# Shaping a Minibinder for a TerB Family Protein

The target is a TerB family tellurite resistance protein from Pirellulales, in a form that may be one domain of the whole. The binder is a minibinder of three helices.

Target sequence: MMAMGGFSGRSSELEEKFFRERDMQLLEALREKTAAAERRKALAEASGITHDGLLEKLETLGLTGQTLAALLLAPLIEVAWADGTLHEKERLAVMGALRQKGIDSQHPAYQLLEDWLRRKPDPQLLEVWKEYVASLAEVLGEEERKELRDDLLQRAREVAEAAGGFFGFGGKISKREQELLDALAAAFD

Starting binder sequence: MSEEERQELMRQMNPAERFIFILFDFYLDALEFLGRRFGASEELLRIFRQWKREFYQFIRDSLRR

Predicted starting complex, target first:
Amino acid sequence: MMAMGGFSGRSSELEEKFFRERDMQLLEALREKTAAAERRKALAEASGITHDGLLEKLETLGLTGQTLAALLLAPLIEVAWADGTLHEKERLAVMGALRQKGIDSQHPAYQLLEDWLRRKPDPQLLEVWKEYVASLAEVLGEEERKELRDDLLQRAREVAEAAGGFFGFGGKISKREQELLDALAAAFD
Amino acid sequence: MSEEERQELMRQMNPAERFIFILFDFYLDALEFLGRRFGASEELLRIFRQWKREFYQFIRDSLRR
Repeated sequence: MMAMGGFSGRSSELEEKFFRERDMQLLEALREKTAAAERRKALAEASGITHDGLLEKLETLGLTGQTLAALLLAPLIEVAWADGTLHEKERLAVMGALRQKGIDSQHPAYQLLEDWLRRKPDPQLLEVWKEYVASLAEVLGEEERKELRDDLLQRAREVAEAAGGFFGFGGKISKREQELLDALAAAFD
Repeated sequence: MSEEERQELMRQMNPAERFIFILFDFYLDALEFLGRRFGASEELLRIFRQWKREFYQFIRDSLRR
């Protein structure tokens, strides 16, 4: 089932806020080039799933790999950038690992991650995500909200620890990373 | 997949692989979570769970190489 009419208007506003500047230009170009079969292919490449029947059902839900991935992954990408600059060698290591898993430069997920790892995301990306979470909280029960929050925070800590490995910090979470984790948790209050 | 199994897999990864794994694992969890909330059929939810199993199988196979 596609998102309901009430979410349709709010979802469109969130997409625009998420995709301003160069990210918006890339995502717009990718959407313009996709047909239904290519949308299913993009979902498969973003998810790693190759079953046609499954991919058709995801497309029927109205989800795309880029739109869903951008909303879901934004806080984790912000955590990866929390201490400042990702160096080119770390970006290349991530892109190399994707290629070893069969995801190459033709894949929209490769292109999106390359952009996010080359340039620190626009600071408004997190603010738009917070607005999305607030809208989502209106339809989630208290336990569902807590479950999503706890899962996100666990993943965010793991990203912070992995980013510490990129920079040679030994997996310690910095003060800036902890401040961001606190802000992410507060978004669910 | 248990949290202990997930952590064991992550210990076998370099930082770049771990970063990618965290993103995709979270993405697949979120798909199932949102699907339940948006009224996805039980058939679709089983499909999401199957994707998660296939993803972990792929990861295990690639780590053994």

All structures and outcomes here are computed, not measured; whether any of these designs binds in reality is unknown.

The binder's second helix supplies most of the interface. On one stretch, its nonpolar side chains meet a greasy target surface that includes Ala69, Leu72, Leu73, Leu76, Val94 and Ala97. Around this surface the target is charged: Glu144, Glu147, Asp151, Arg155 and Glu158 lie on one side, and Lys101 sits near the binder's third helix. The first helix reaches Gln154 and Glu158. Each round below edits the working design, meaning the best design so far.

## 1. Positions 29, 46, 54 and 58

The edits are aspartate 29 to glutamate, arginine 46 to glutamate, glutamate 54 to valine and phenylalanine 58 to glutamate. Asp29 forms a salt bridge with the target's Arg155 but sits close to the like-charged Asp151. Phe58 packs on the target's Lys101, while Arg46 and Glu54 have no steady target contact.

The predicted effect is positive, and all four edits are carried forward. Glu58 still packs on Lys101, Glu29 only grazes Arg155, and the binder's unedited Phe55 now packs on the target's Ile103. A likely contributor is the negative charge of Glu58 beside a positive lysine, though the four edits are not separated.

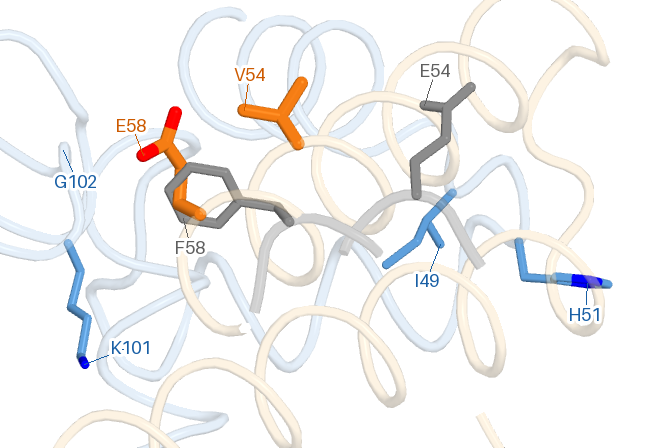
Phenylalanine 58 to glutamate and glutamate 54 to valine, with the old side chains gray, the new ones orange and the target's Ile49, His51, Lys101 and Gly102 blue. Each close-up shows one of several predicted models, with close polar atoms joined by dashes; only those that persist from model to model count as bonds in the text.

## 2. Positions 24 and 27

Phenylalanine 24 becomes valine and tyrosine 27 becomes phenylalanine. In the working design, Phe24 packs on the target's Leu98, Ile103 and Leu113, and Tyr27 packs on its Ala69, Leu73 and Ala109.

This pair is predicted to weaken binding strongly, so the working design stays as it was. The model no longer places the binder dependably, which leaves no new contacts to interpret. Valine is smaller than phenylalanine, and the second edit removes a hydroxyl, but nothing here shows which change matters.

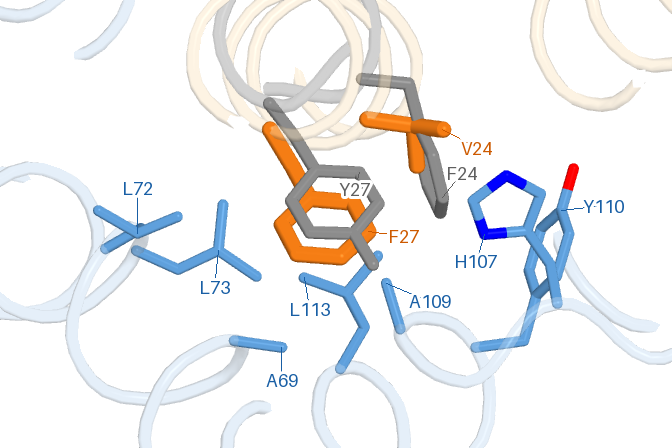
Tyrosine 27 to phenylalanine and phenylalanine 24 to valine, near the target's Ala69, Leu72, Leu73, His107, Ala109, Tyr110 and Leu113.

## 3. Positions 30 and 37

The edits are alanine 30 to leucine and arginine 37 to valine. Ala30 only grazes the target's Leu72. Arg37 does more: it forms a salt bridge with Glu144, hydrogen-bonds to the backbone of Val139 and packs on Leu140.

The new version is predicted to bind more tightly, and both edits join the working design. Leu30 packs on the target's Ala69 and Leu72, while Val37 keeps only the Leu140 contact. Nearby, the binder's Arg36 gains a salt bridge with Glu147, and Phe33 reaches Glu147 and Leu148. The larger nonpolar side chain at 30 probably suits its greasy neighbors, and the new Arg36 contact may offset the loss at 37.

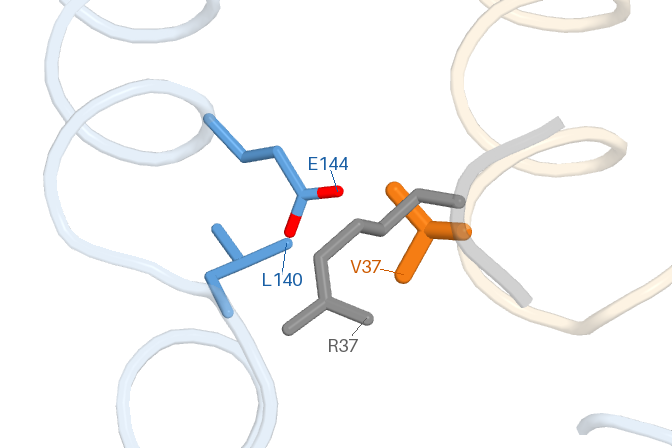
Arginine 37 to valine, with the old binder laid onto the new pose and the target's Leu140 and Glu144 drawn.

## 4. Positions 23, 24 and 54

Leucine 23 and phenylalanine 24 both become valine, and valine 54 returns to glutamate. Leu23 packs on the target's Leu76, Ile77 and Leu113; Phe24 packs on Leu98 and Ile103. Val54 has no steady target contact.

The trio is expected to enhance affinity, and all three edits are kept. The binder shifts in its pose. Val23 now only grazes Leu73 and Val94, Val24 packs on Val94 and Ala97, and Glu54 forms a salt bridge with the target's Lys101. Phe19 and Ile20 of the binder gain packing on Glu90, and Tyr27 hydrogen-bonds to the backbone of Gln66. The opposite charges at Glu54 and Lys101 may help, but the shift blurs the credit. Valine 24 is evidently acceptable in this setting.

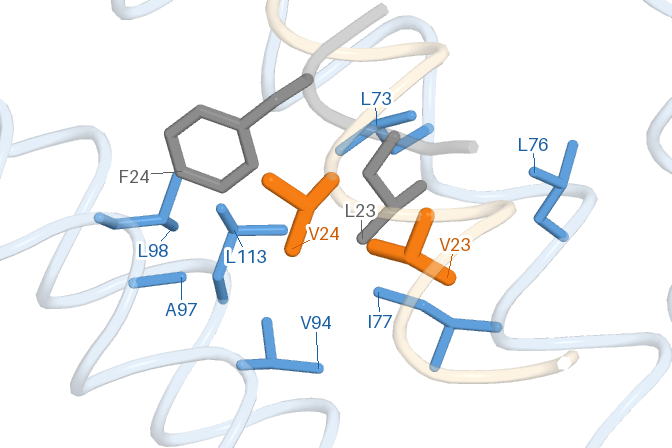
Phenylalanine 24 to valine and leucine 23 to valine, near the target's Leu73, Leu76, Ile77, Val94, Ala97, Leu98 and Leu113.

## 5. Positions 16, 27 and 58

This round changes alanine 16 to serine, tyrosine 27 to phenylalanine and glutamate 58 to lysine. Ala16 packs on the target's Glu90 and Phe166. Tyr27 hydrogen-bonds to the backbone of Gln66 and packs on Ala69, Ala70, Leu73, Leu98 and Ile103. Glu58 lightly touches Gln100 and Lys101.

The combination is predicted to weaken binding, and none of it is carried forward. The pose shifts again. Ser16 hydrogen-bonds to Glu90, Phe27 keeps most of the packing but loses the hydrogen bond, and Lys58 hydrogen-bonds to Gln100. One plausible cost is a positive lysine placed near the target's own Lys101.

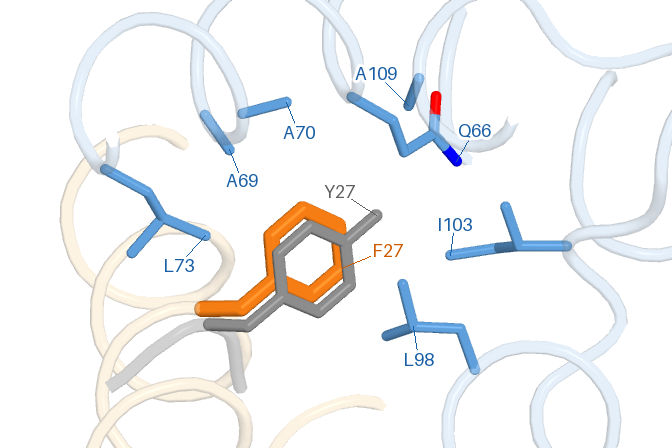
Tyrosine 27 to phenylalanine, with the target's Gln66, Ala69, Ala70, Leu73, Leu98, Ile103 and Ala109.

## 6. Positions 7 and 30

Glutamine 7 is replaced by histidine and leucine 30 by valine. Gln7 hydrogen-bonds to the target's Glu158, and Leu30 packs on Ala69, Leu72 and Leu73.

The predicted effect is strongly negative, so both edits are dropped. Without a dependable pose, the new contacts cannot be read. Valine offers less nonpolar surface than leucine, but the still smaller alanine was accommodated at 30 earlier, so size alone is a weak explanation for so large a loss.

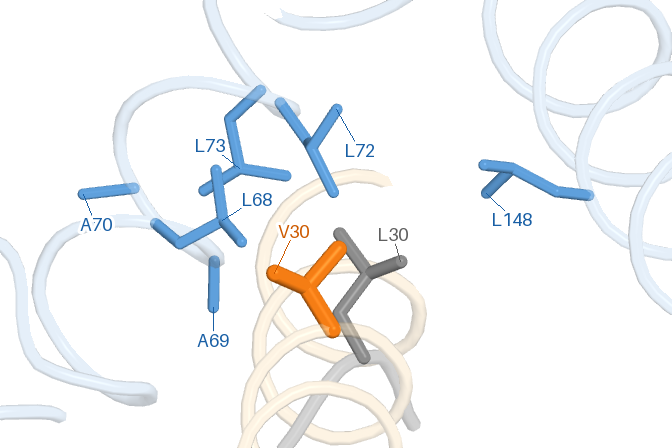
Leucine 30 to valine, with the variant laid onto the earlier design's pose, near the target's Leu68, Ala69, Ala70, Leu72, Leu73 and Leu148.

## 7. Positions 22, 23 and 51

The edits are isoleucine 22 to tyrosine, valine 23 to isoleucine and tryptophan 51 to tyrosine. Ile22 packs on the target's Arg155, Glu158 and Val159. Val23 lightly touches Leu73 and Val94, and Trp51 packs on Lys101.

Together they are expected to reduce affinity sharply, and the working design is unchanged. Once more the model settles on no trustworthy placement. Tyrosine is much bulkier than isoleucine, which may make position 22 hard to accommodate, but the round does not isolate it.

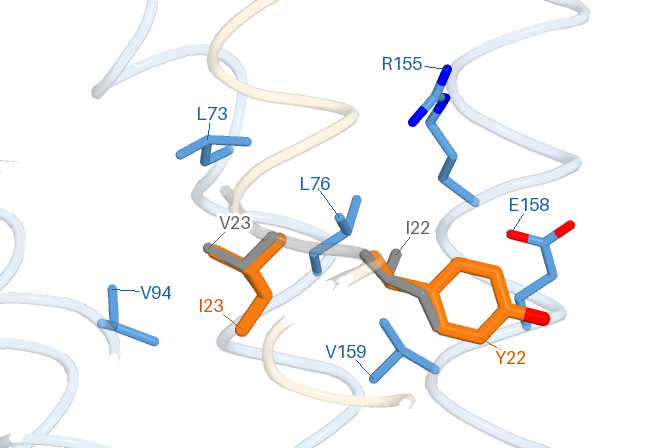
Isoleucine 22 to tyrosine and valine 23 to isoleucine, with the variant laid onto the earlier design's pose, near the target's Leu73, Leu76, Val94, Arg155, Glu158 and Val159.

## 8. Positions 10, 20, 26 and 34

Four edits arrive together: methionine 10 to phenylalanine, isoleucine 20 to glutamine, phenylalanine 26 to arginine and leucine 34 to glutamine. Met10 packs on the target's Glu158, and Ile20 on Glu90, Ala93 and Val94. Phe26 packs on Leu73, Leu76, Asp151, Leu152 and Arg155, while Leu34 packs on Leu68, Ala69, Leu72 and Leu136.

The variant is predicted to bind far more weakly and is set aside, with no reliable pose to examine. Three of the edits put polar or charged groups where nonpolar ones met a largely greasy surface, and Arg26 would also bring positive charge near Arg155. That is the likely reason, though the shares are unknown.

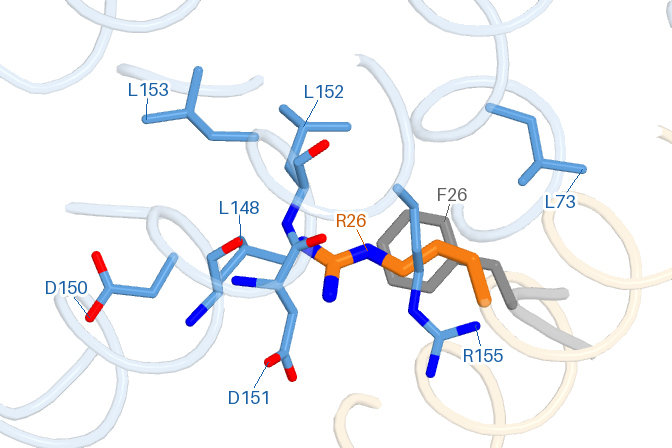
Phenylalanine 26 to arginine, with the variant laid onto the earlier design's pose, near the target's Leu73, Leu148, Asp150, Asp151, Leu152, Leu153 and Arg155.

## 9. Positions 10 and 27

Methionine 10 becomes arginine, and tyrosine 27 becomes isoleucine. Met10 packs on the target's Glu158. Tyr27 packs on Ala69, Ala70, Leu73, Leu98 and Ile103 and hydrogen-bonds to the backbone of Gln66.

Binding is predicted to weaken greatly, and neither edit is kept. The binder again lacks a dependable placement. Arginine near Glu158 brings opposite charges together, so charge does not explain the loss; the missing aromatic ring at 27 is a likelier cause.

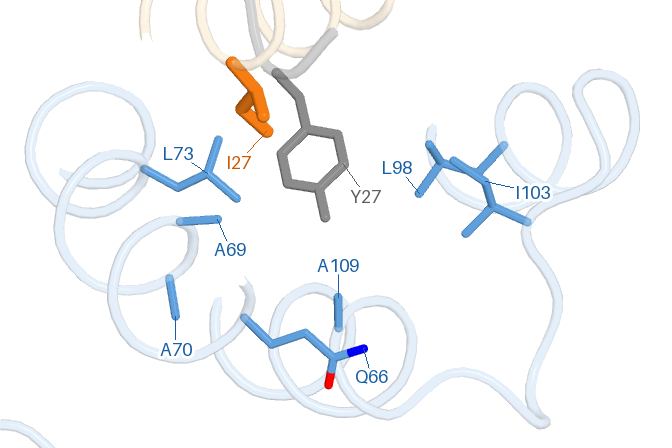
Tyrosine 27 to isoleucine, with the target's Gln66, Ala69, Ala70, Leu73, Leu98, Ile103 and Ala109.

## 10. Positions 16 and 20

Alanine 16 is changed to serine and isoleucine 20 to valine. Ala16 packs on the target's Glu90 and Phe166, and Ile20 on Glu90, Ala93 and Val94.

The pair is predicted to strengthen binding, and both edits enter the working design. Ser16 hydrogen-bonds to Glu90 while still packing on it, and Val20 keeps all of isoleucine's contacts. The binder's Val23 gains packing on Val94, and Glu29 regains its salt bridge with Arg155, close to Asp151. A small polar side chain beside the charged Glu90 probably helps.

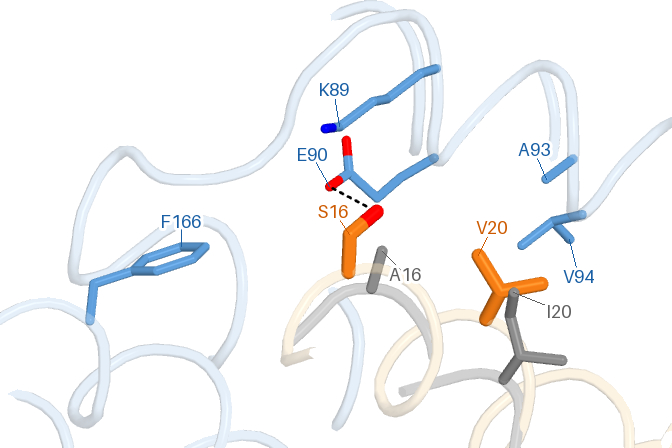
Isoleucine 20 to valine and alanine 16 to serine, near the target's Lys89, Glu90, Ala93, Val94 and Phe166.

## 11. Positions 6 and 33

The edits are arginine 6 to lysine and phenylalanine 33 to tyrosine. Arg6 forms a salt bridge with the target's Glu158, close to the like-charged Arg155. Phe33 packs on Leu140, Glu144, Glu147 and Leu148.

The predicted effect is strongly negative, and the working design stands. In a shifted pose, Lys6 remains near Arg155 without the salt bridge, and Tyr33 has no steady target contact. Arg36 also loses its salt bridge with Glu147. The added hydroxyl at 33 may disturb a nonpolar fit, but the lost charge pairs could matter as much.

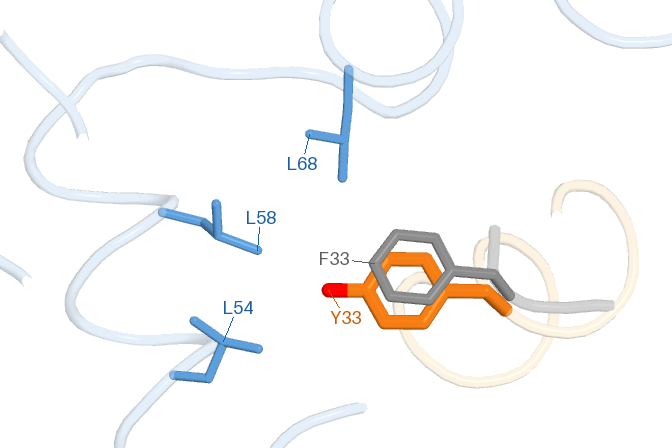
Phenylalanine 33 to tyrosine, with the old binder laid onto the new pose and the target's Leu54, Leu58 and Leu68 drawn.

## 12. Positions 27 and 29

Tyrosine 27 becomes phenylalanine and glutamate 29 becomes glutamine. Tyr27 packs on the target's Ala69, Ala70, Leu73, Leu98 and Ile103. Glu29 pairs with Arg155 but lies near Asp151.

Predicted binding is essentially unchanged, and the edits are not carried forward. Phe27 keeps all the packing except that on Ala70, and Gln29 hydrogen-bonds to Arg155. The retained ring and the replacement polar contact plausibly account for the small difference.

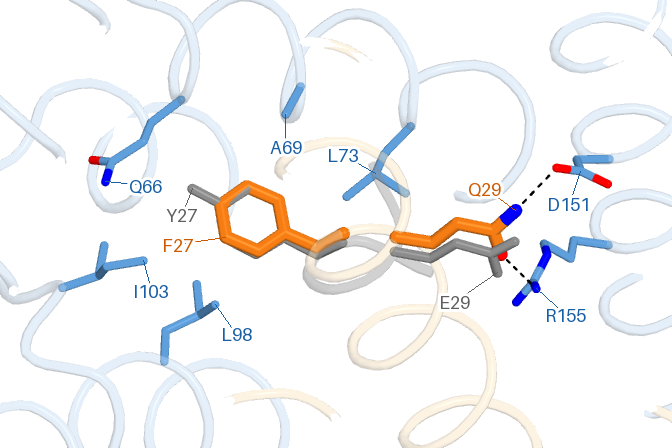
Tyrosine 27 to phenylalanine and glutamate 29 to glutamine, near the target's Gln66, Ala69, Leu73, Leu98, Ile103, Asp151 and Arg155.

## 13. Positions 25, 31 and 40

Aspartate 25 becomes tyrosine, leucine 31 becomes phenylalanine and alanine 40 becomes proline. Asp25 forms a salt bridge with the target's Arg155, Leu31 packs on Gln66, and Ala40, in a loop, has no steady target contact.

The trio is expected to reduce affinity, and the working design is retained. Tyr25 makes no steady contact, while Phe31 extends its packing to Ala69 and Ile103. Greater contact at 31 does not rescue the design; losing the charge pair at 25 is a reasonable suspect, though proline 40 could also matter.

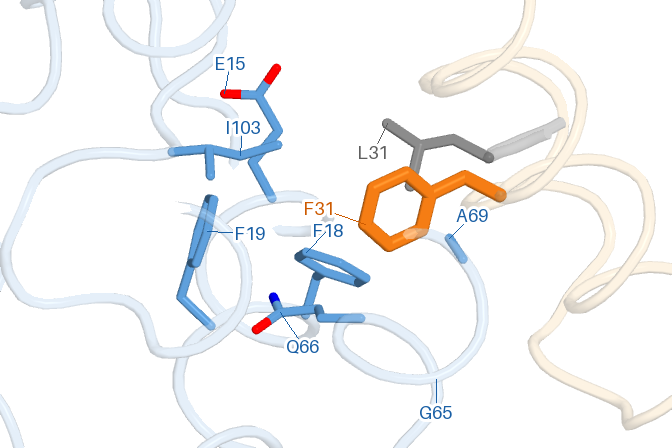
Leucine 31 to phenylalanine, with the target's Glu15, Phe18, Phe19, Gly65, Gln66, Ala69 and Ile103.

## 14. Positions 10 and 27

Methionine 10 is edited to leucine and tyrosine 27 to phenylalanine. Met10 packs on the target's Glu158, and Tyr27 on Ala69, Ala70, Leu73, Leu98 and Ile103.

The predicted effect is neutral, and neither edit is adopted. Leu10 barely reaches Glu158, whereas Phe27 retains every packing contact. Both replacements stay nonpolar, and the ring at 27 is preserved, which fits the lack of change.

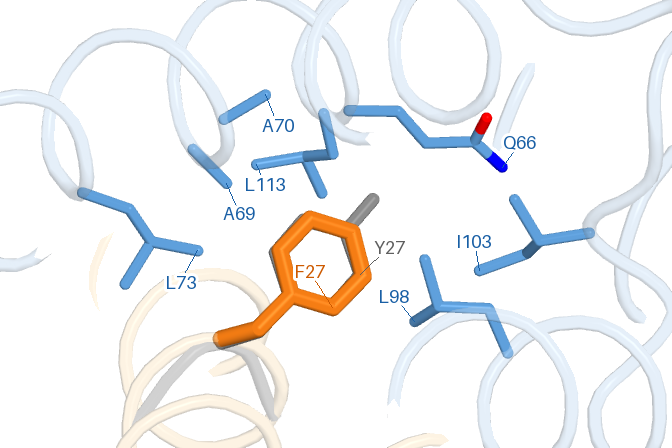
Tyrosine 27 to phenylalanine, with the target's Gln66, Ala69, Ala70, Leu73, Leu98, Ile103 and Leu113.

## 15. Positions 29 and 62

This round pairs glutamate 29 to glutamine with serine 62 to glutamate. Glu29 has its salt bridge with the target's Arg155 and its like-charged neighbor Asp151; Ser62 makes no steady target contact.

Affinity is expected to stay about the same, and the working design remains. Gln29 hydrogen-bonds to both Asp151 and Arg155, while Glu62 still touches nothing steadily. Neutral glutamine probably trades the attraction to arginine for relief from the nearby aspartate.

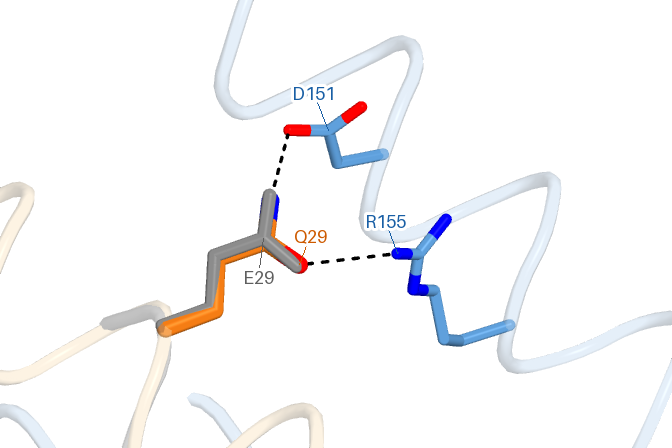
Glutamate 29 to glutamine, with the target's Asp151 and Arg155.

## 16. Positions 18 and 22

Arginine 18 becomes alanine and isoleucine 22 becomes valine. Arg18 only grazes the target's Ala162, and Ile22 packs on Arg155, Glu158 and Val159.

The variant is predicted to bind about as tightly as before, so it does not replace the working design. Ala18 still grazes Ala162, and Val22 keeps all three of isoleucine's contacts. Similar size and the same nonpolar character likely make valine a workable substitute at 22.

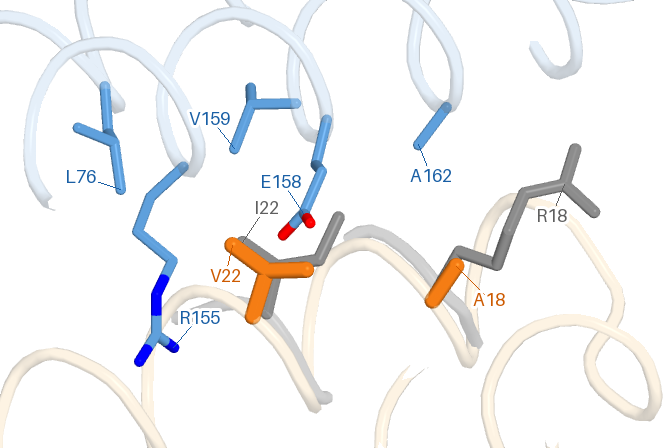
Isoleucine 22 to valine and arginine 18 to alanine, near the target's Leu76, Arg155, Glu158, Val159 and Ala162.

## 17. Positions 19, 25, 44 and 48

The edits are phenylalanine 19 to leucine, aspartate 25 to glutamine, leucine 44 to methionine and phenylalanine 48 to leucine. The binder's Phe19 packs on the target's Ala80, Leu86, Glu90, Leu117 and Val159. Asp25 pairs with Arg155, Leu44 packs on the target's Phe18, and Phe48 on the target's Phe19.

Predicted binding weakens greatly, and all four edits are rejected. The pose shifts: Leu19 now packs on Phe166, while positions 25, 44 and 48 lose steady contact. The loss of aromatic bulk at 19 and of negative charge at 25 are both plausible causes.

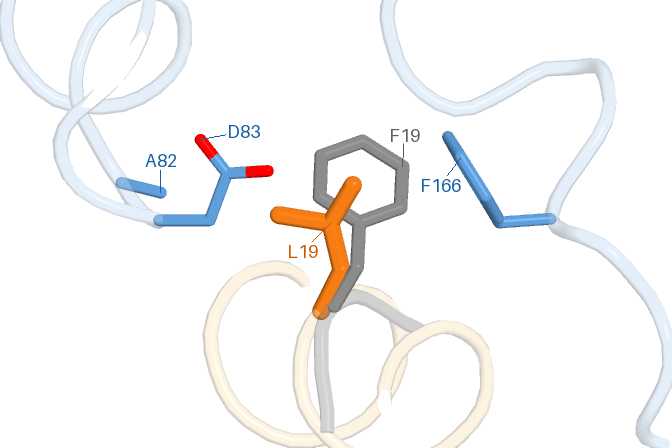
Phenylalanine 19 to leucine, with the old binder laid onto the new pose and the target's Ala82, Asp83 and Phe166 drawn.

## 18. Positions 6, 19, 36 and 40

Arginine 6 becomes phenylalanine, phenylalanine 19 becomes tyrosine, arginine 36 becomes tyrosine and alanine 40 becomes phenylalanine. Arg6 and Arg36 form salt bridges with the target's Glu158 and Glu147, respectively. Phe19 packs on Ala80, Leu86, Glu90, Leu117 and Val159, and Ala40 has no steady target contact.

The set is predicted to weaken binding strongly, and the working design is kept. Phe6 packs on Arg155, Tyr19 loses only Leu117, Tyr36 just touches Glu144, and Phe40 gains no target contact. Losing two positive charges opposite target glutamates is the likeliest reason.

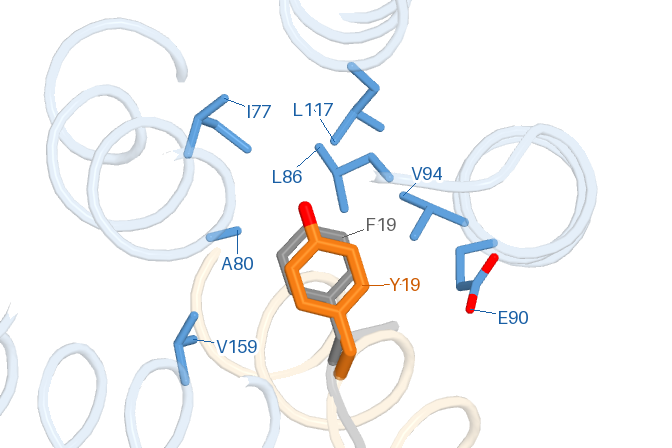
Phenylalanine 19 to tyrosine, with the target's Ile77, Ala80, Leu86, Glu90, Val94, Leu117 and Val159.

## The best design

The best design is the one reached in round 10, and it is predicted to bind far more tightly than the starting binder. Relative to the start, it carries serine 16, valines 20, 23, 24 and 37, glutamates 29, 46 and 58, and leucine 30.

Final binder sequence: MSEEERQELMRQMNPSERFVFIVVDFYLELLEFLGRVFGASEELLEIFRQWKREFYQEIRDSLRR

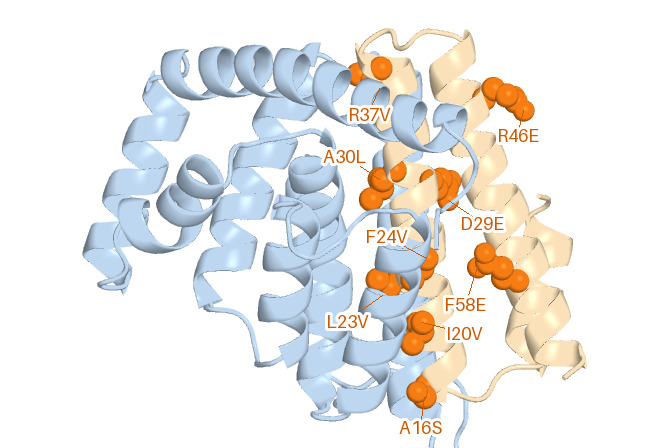
The whole final complex, with the target pale blue, the binder pale orange and the side chains that differ from the start shown as orange spheres.

## What this target wants from a binder

The predictions favor a second helix with a continuous nonpolar face. Phenylalanine serves at 19, 26 and 33, and leucine at 30 and 34. Position 27 seems to need an aromatic ring more than a hydroxyl: phenylalanine leaves binding about level in two rounds, while isoleucine appears only in a strongly weakened pair. Valine and isoleucine both work at 20 and 22, and valines at 23 and 24 belong to the best design. At 10, leucine is tolerated in place of methionine.

Around that face, charge should complement the target. Arginines at 6 and 36 answer Glu158 and Glu147, aspartate 25 answers Arg155, and glutamate 58 answers Lys101. Position 29 is more forgiving, since glutamine does about as well as glutamate. Serine at 16 can hydrogen-bond to Glu90; it also appears in one weakened set, but alongside lysine 58.

The predictions advise against polar or charged groups on the greasy face, tyrosine at 22 or 33, and the loss of the charges at 6, 25 and 36. These cautions are provisional, because every such edit was tried in company. More contact is not a sure guide either: valine 37 gives up arginine's salt bridge within an improved design, and phenylalanine 31 gains contacts within a weakened one.